The binder covers a helical face of its target, where charged side chains alternate with hydrophobic ones, along with the edge of the neighbouring strands. The target is a winged helix-turn-helix transcriptional regulator from an unclassified Allokutzneria, possibly just one domain of it, and the binder is a 113-residue nanobody.

Target sequence: MAGDFWSGVTDAAHKLRGEWVPAVLAALADGRPHRFTELATTMRDNEKRRGGRVLHDAVLVRTLERMEINGLVARVERPGAFSRVVTYQLTDEGKSLIAALGPIGDWARRA

Starting nanobody: DVQLQASGGGSVQAGGSLRLSCVASQNVFSIGVSGWYRQVPGSQRERVALIFEDDTNYAGSVEGRFTISRDNAKNSIYLQMNNLKPEDSAVYYCRAGFLIVYWGQGTQVTVSS

Co-folded model of the target and the binder:
């Protein structure tokens, strides 16, 4: 149904809203759990290759909070040897969104 | 030193309802992700419901039955649990924060067949 299609497109657009959301998806695309500082370092290294936007930690926190509430990122806390270990990883929904974005990326590069 | 106090657990027959409350010593539920998790012995804590700004997120197993809410004036979040099932039995923990997370002590929910 056309209405179901556009409702889905609107939902996807909402979940992708945010300057750094695609960059977080890219950094988590390996499917591994990442600690906050590892994720931030990966994103900053990736940004140097692309255009040099500055990523502030507070902005990354806000982005991750939004992605968690939108069901794209899971925050996982586990016991460690001396303190609890916190990691971030894609949910199944986050992984499927990345897969769905492939054709969109191809389209945008050709347009 | 934020303190979270969870309450409202108890025993109930399947199909029943309970309302959990979590009260914070400071205004922490308005500034980051907040919510409820549950844990059965031998398993990791699992997400039940989260709230951030005007949005909520539910585990699929509880969607439509549980409702999270927040009252910033009372520094509190709540979990209304309807149509409870034996598989909902667990210790329920409230969460505040994201990088630095505060946890409540937990409140036991037991649902009998």
């Amino acid at each position: 149904m056309a209405g179901d299609f556009w409702s889905g497109v609107t939902d996807a657009a909402h979940k992708l809203r945010g300057e750094w959301v695609p960059a977080v998806l890219a950094a988590l695309a390996d499917g591994r759990p990442h600690r906050f500082t590892e994720l931030a370092t990966t994103m900053r290294d990736n940004e140097k290759r692309r255009g040099g936007r500055v990523l502030h930690d507070a902005v990354l926190v806000r982005t991750l909070e939004r992605m968690e509430i939108n069901g794209l990122v899971a925050r996982v806390e586990r016991p460690g040897a001396f303190s609890r270990v916190v990691t971030y990883q894609l949910t199944d929904e986050g992984k499927s969104l990345i897969a769905a974005l492939g054709p969109i990326g191809d389209w945008a590069r050709r347009a | 030193d934020v303190q979270l106090q969870a309450s409202g657990g108890g025993s109930v027959q399947a199909g029943g309802s309970l309302r959990l409350s979590c009260v914070a010593s400071q205004n922490v539920f308005s500034i980051g992700v907040s919510g409820w998790y549950r844990q059965v012995p031998g398993s990791q804590r699992e997400r039940v419901a989260l709230i951030f700004e005007d949005d909520t997120n539910y585990a699929g197993s509880v969607e439509g039955r549980f409702t999270i809410s927040r009252d910033n004036a009372k520094n509190s979040i709540y979990l209304q649990m309807n149509n409870l099932k034996p598989e909902d039995s667990a210790v329920y923990y409230c969460r505040a924060g994201f990088l630095i997370v505060y946890w409540g002590q937990g409140t036991q929910v037991t649902v009998s067949s």

Every structure and binding outcome here comes from computation, with no experiment behind it. Numbering runs sequentially along each chain rather than following an antibody scheme. The starting nanobody is our first working design.

Val101→Asp puts a charge in the nanobody's CDR3, where valine rests against the target's Arg75. The variant ranks far worse and yields no reliable binding model. A salt bridge looks possible, but the nonpolar contact may matter more, and the target's Glu77 is near enough that it could repel aspartate.

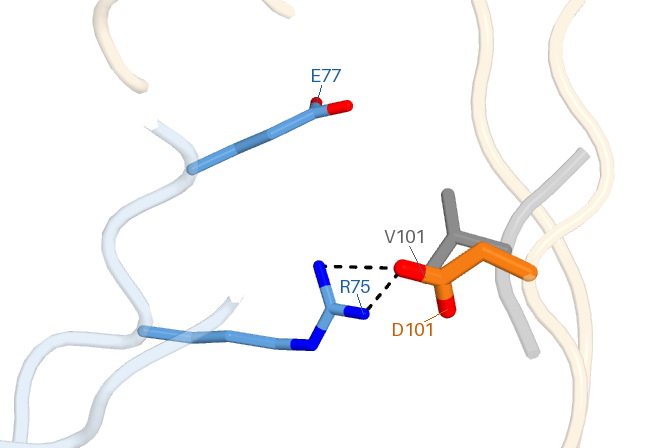
Val101→Asp near the target's Arg75 and Glu77, with the old side chain gray, the new one orange and target residues blue. These views use one predicted model apiece and draw its polar contacts as dashes; the description keeps to bonds found in a majority of the models.

Arg95→Trp replaces a CDR3 arginine that forms a salt bridge with the target's Glu68 while sitting near the like charge of Arg75. This is predicted to destabilize the complex severely. No dependable orientation emerges, so losing the bridge and adding a bulky ring probably outweigh any relief from repulsion.

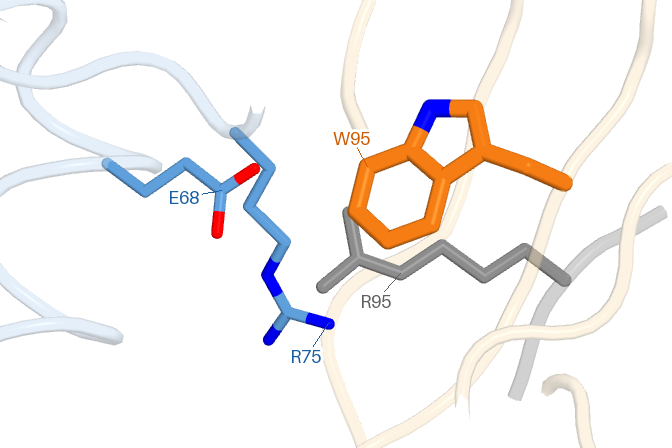
Arg95→Trp beside the target's Glu68 and Arg75.

In CDR2, Phe52→Leu trims a side chain lying across the target's Arg62, Glu65, Arg66 and Ile69. The variant ranks better and becomes the working design. Leucine gives up Arg62 but keeps the other three, suggesting that a smaller, flexible hydrophobe fits more comfortably against the helix.

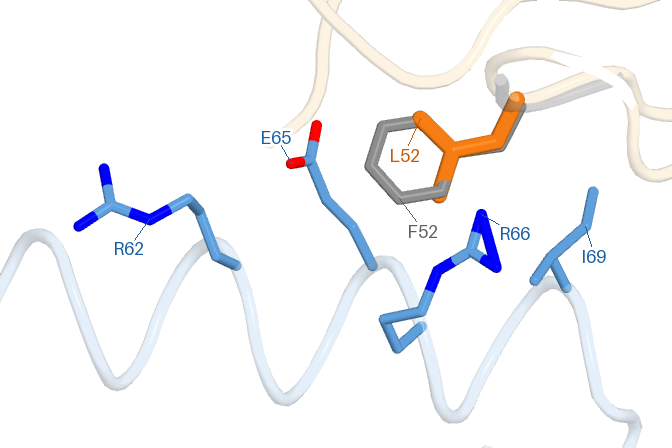
Phe52→Leu against the target's Arg62, Glu65, Arg66 and Ile69.

Asn57→Phe alters a CDR2 residue that leans on the target's Ile69 and hydrogen-bonds to its backbone. The ranking is far worse, and the nanobody cannot be placed with confidence. The ring offers no hydrogen bond to replace the amide's and may be too large.

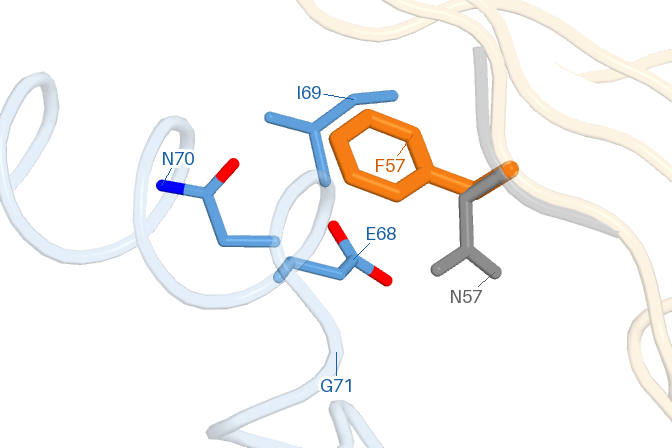
Asn57→Phe, overlaid on the earlier design's pose, by the target's Glu68, Ile69, Asn70 and Gly71.

Leu52→Gly removes the binder side chain now covering the target's Glu65, Arg66 and Ile69. The complex is predicted to be much less stable, and its geometry becomes uncertain. Glycine presumably leaves that patch uncovered and loosens CDR2.

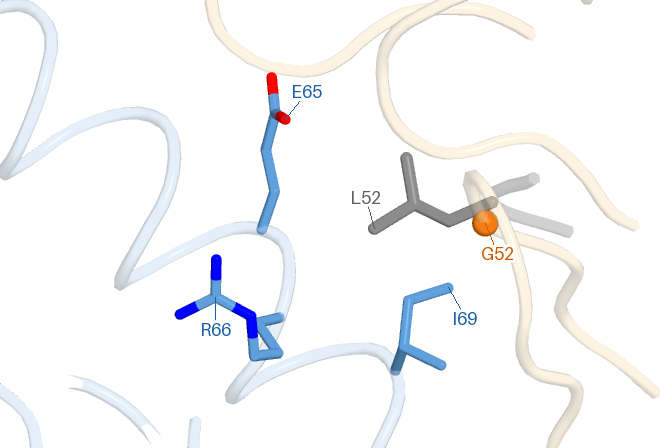
Leu52→Gly facing the target's Glu65, Arg66 and Ile69.

Leu99→Phe enlarges the CDR3 residue that meets the target's Phe36 and Val61. The ranking is essentially unchanged, so leucine stays. Phenylalanine keeps both partners while its neighbours adjust: the binder's Gly97 gains a backbone hydrogen bond to Arg75, Phe98 reaches Phe36, and Val101 moves from Arg75 to Glu77. Binder Val33 loses its backbone hydrogen bond to Glu65, and the gains and losses seem to cancel.

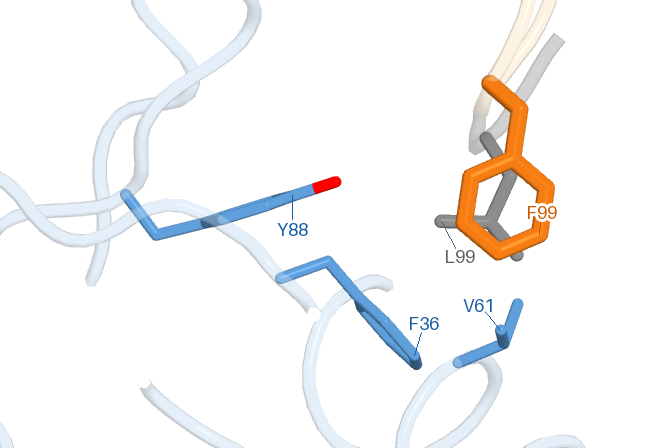
Leu99→Phe near the target's Phe36, Val61 and Tyr88.

Thr56→Leu changes a CDR2 residue that only grazes the target's Ile69. The variant ranks worse. Leucine gets no better purchase, and the binder's Val33 loses its hydrogen bond to Glu65, though the contacts do not reveal how the two are linked.

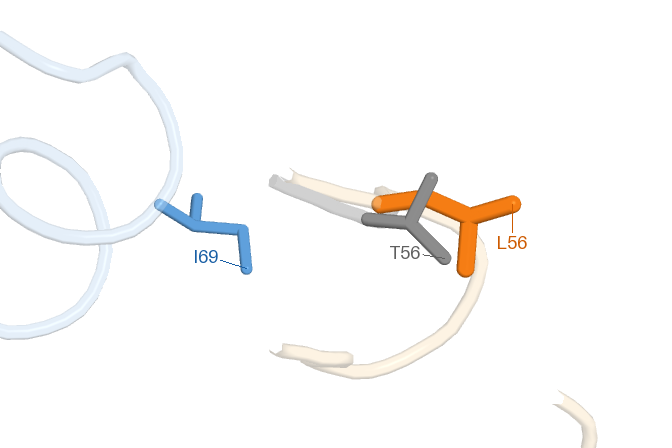
Thr56→Leu near the target's Ile69.

Phe98→Lys replaces a CDR3 ring that touches the target's Leu64, Glu65, Glu68, Arg75 and Tyr88, at a position whose backbone hydrogen-bonds to Arg75. The mutation is predicted to stabilize the complex, and it joins Leu52 in the working design. Lysine trades those contacts for a salt bridge with Glu65 and a contact with Val61, while the Val33 hydrogen bond disappears. Pairing with the acidic helix is apparently worth more than the ring's broad coverage.

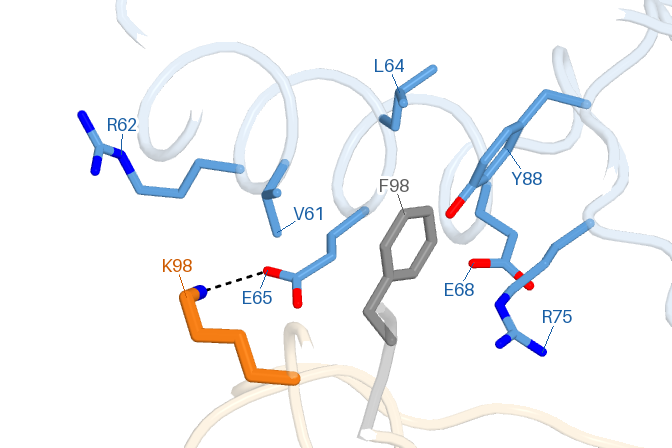
Phe98→Lys among the target's Val61, Arg62, Leu64, Glu65, Glu68, Arg75 and Tyr88.

Asn57→Val puts a compact hydrophobe where the binder's amide bonds to the backbone of the target's Ile69. It ranks far worse, with no trustworthy docked arrangement. Since valine is small, the missing hydrogen bond is a likelier explanation than bulk alone.

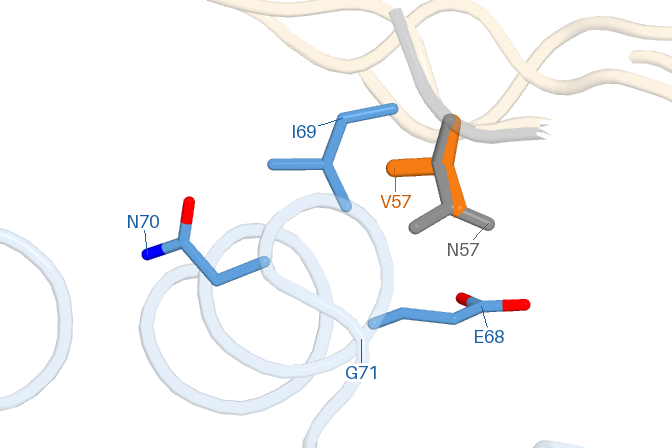
Asn57→Val, overlaid on the earlier design's pose, by the target's Glu68, Ile69, Asn70 and Gly71.

In CDR1, Ile31→Thr changes a residue that just brushes the target's Glu65. This variant ranks better and is carried forward alongside Leu52 and Lys98. Threonine makes no persistent contact with the target, so the interface does not explain the gain; a polar residue may simply suit this peripheral spot.

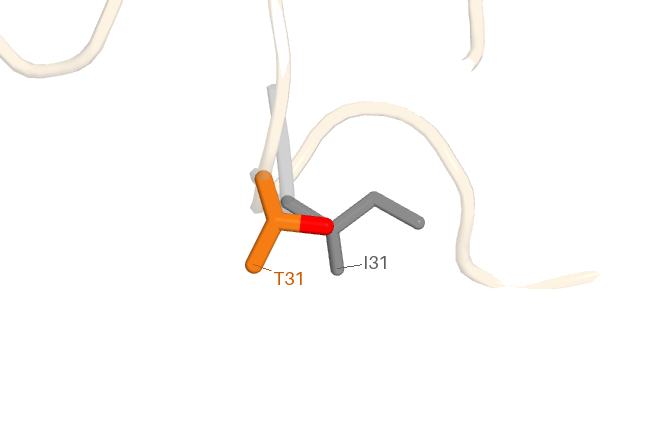
Ile31→Thr, with no target residue close enough to be drawn.

Leu99→Ile moves the branch point of the binder side chain touching the target's Phe36 and Val61. The change is predicted to destabilize the complex. Isoleucine loses Phe36 and only skims Val61 and Arg75, and the binder's Lys98 also leaves Val61. Branching next to the backbone probably gives the wrong shape to reach this patch.

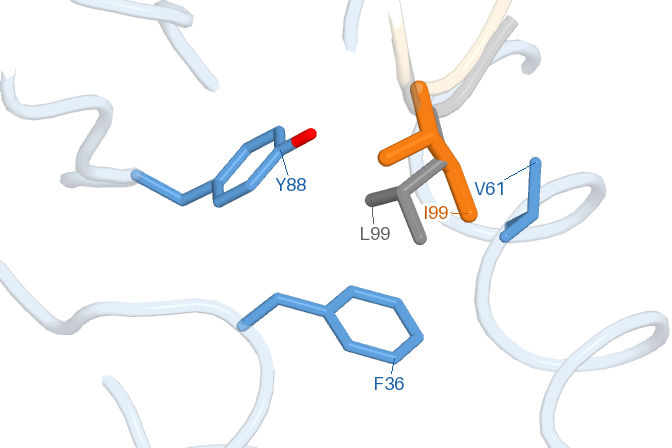
Leu99→Ile near the target's Phe36, Val61 and Tyr88.

Ile51→Tyr enlarges a CDR2 residue with only marginal contact to the target's Ile69. The result ranks far worse. Tyrosine remains marginal, but the nanobody shifts: its Leu50 slides from Glu68 to Ile69, Glu53 loses its salt bridge with Arg66, and Asn57 loses its hydrogen bond. The ring likely disturbs the way CDR2 presents these residues.

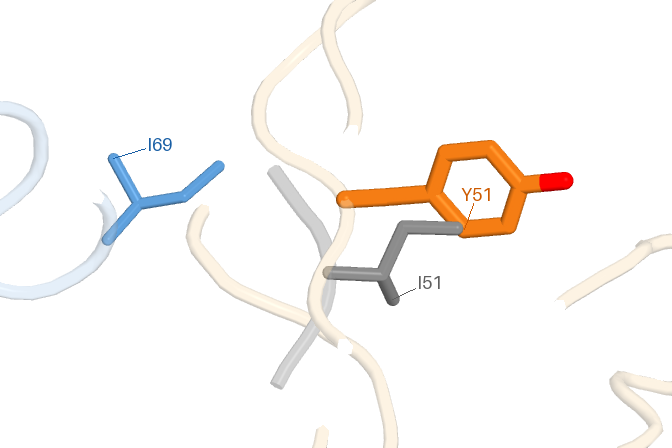
Ile51→Tyr near the target's Ile69.

Asn57→Asp keeps the shape of the binder residue bonded to the target's Ile69 backbone but makes it acidic. A large destabilization is predicted, and no convincing complex forms in the model. Like phenylalanine and valine, aspartate lacks a side-chain hydrogen-bond donor, which points to asparagine's amide donating to a backbone carbonyl. Repulsion from the target's Glu68 may add to the cost.

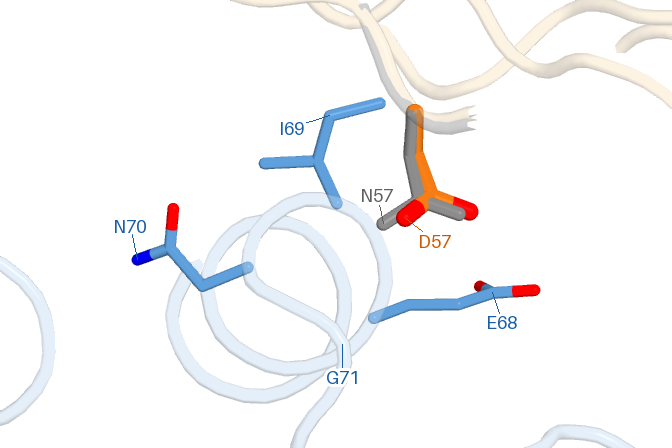
Asn57→Asp, overlaid on the earlier design's pose, by the target's Glu68, Ile69, Asn70 and Gly71.

Val101→Tyr places an aromatic ring where the binder's valine meets the target's Arg75. It ranks far worse, even though tyrosine keeps that contact and adds a hydrogen bond to the arginine. The contacts do not account for this, but together with the aspartate result it suggests a preference for something small and nonpolar.

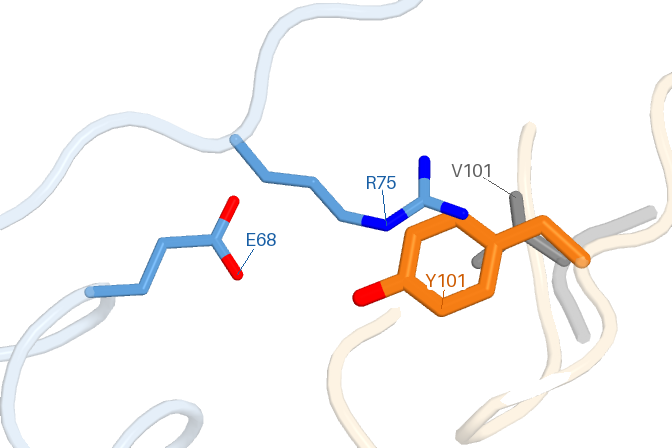
Val101→Tyr beside the target's Glu68 and Arg75.

Gly32→Thr adds a side chain to a CDR1 position at the fringe of the target's Glu65. This is predicted to destabilize the complex strongly. Threonine gains no real contact, and the binder's Glu53 loses its bridge to Arg66. The loop may need glycine's flexibility, or the new side chain may crowd CDR2.

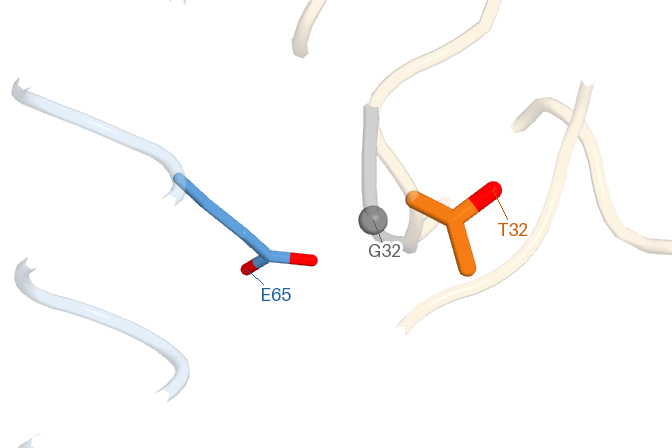
Gly32→Thr near the target's Glu65.

Leu52→Pro swaps the binder leucine lying over the target's Glu65, Arg66 and Ile69 for a rigid ring. The variant ranks far worse, and its binding mode cannot be established. Like glycine, proline lacks leucine's reach, and it may also distort the backbone.

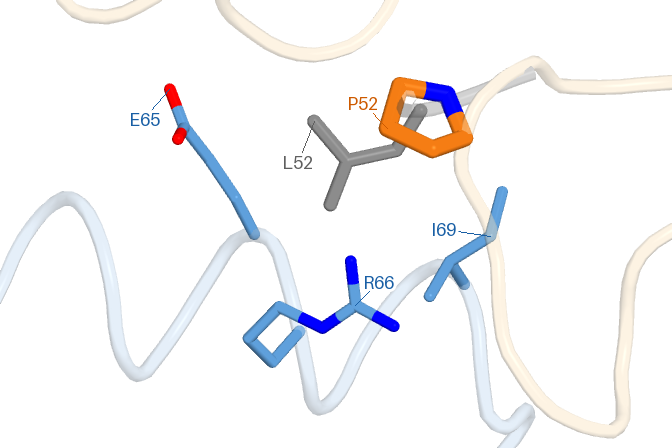
Leu52→Pro, overlaid on the earlier design's pose, against the target's Glu65, Arg66 and Ile69.

Leu99→Phe returns, again replacing the leucine against the target's Phe36 and Val61, but now in a binder carrying Lys98 and Thr31. This time it ranks worse. The ring touches Ala58 and Val61 and misses Phe36. Perhaps it needed Phe98 beside it to sit well, although the two backgrounds also differ at position 31.

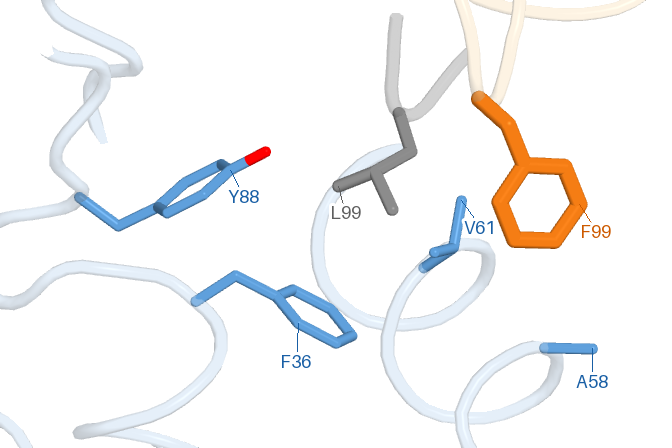
Leu99→Phe among the target's Phe36, Ala58, Val61 and Tyr88.

The best design therefore carries Ile31→Thr, Phe52→Leu and Phe98→Lys. It ranks far better than the starting nanobody, and its predicted interface is of moderate confidence.

Final nanobody: DVQLQASGGGSVQAGGSLRLSCVASQNVFSTGVSGWYRQVPGSQRERVALILEDDTNYAGSVEGRFTISRDNAKNSIYLQMNNLKPEDSAVYYCRAGKLIVYWGQGTQVTVSS

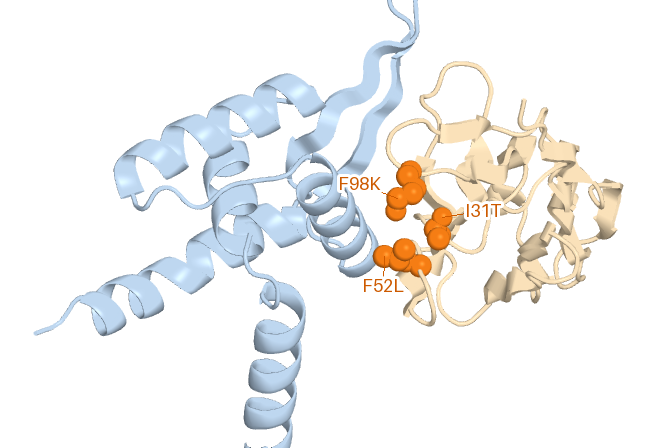
The whole final complex, with the target pale blue, the binder pale orange and the side chains that differ from the start as orange spheres.

For this target, the predictions favor a binder that matches the charges along the helix: Lys98 to the target's Glu65, Arg95 to Glu68, and Glu53 and Asp55 to Arg66. They also favor asparagine at binder position 57, whose hydrogen bond to the Ile69 backbone none of the replacements tried can supply. Around these polar anchors, the preferred side chains are modest hydrophobes: Leu52 over Glu65, Arg66 and Ile69, Leu99 against Phe36 and Val61, and Val101 against Arg75. The binder's Val33, Leu50 and Trp103 complete the modelled interface at Glu65, Glu68 and Glu77 respectively, though they and the two acids go untested.

At the binder's margins, the predictions favor threonine at 31 and argue against enlarging Gly32, Ile51 or Thr56. They also argue against glycine or proline at 52, isoleucine at 99, and aspartate or tyrosine at 101. No aromatic ring introduced here improves the ranking, while two of the gains come from replacing one.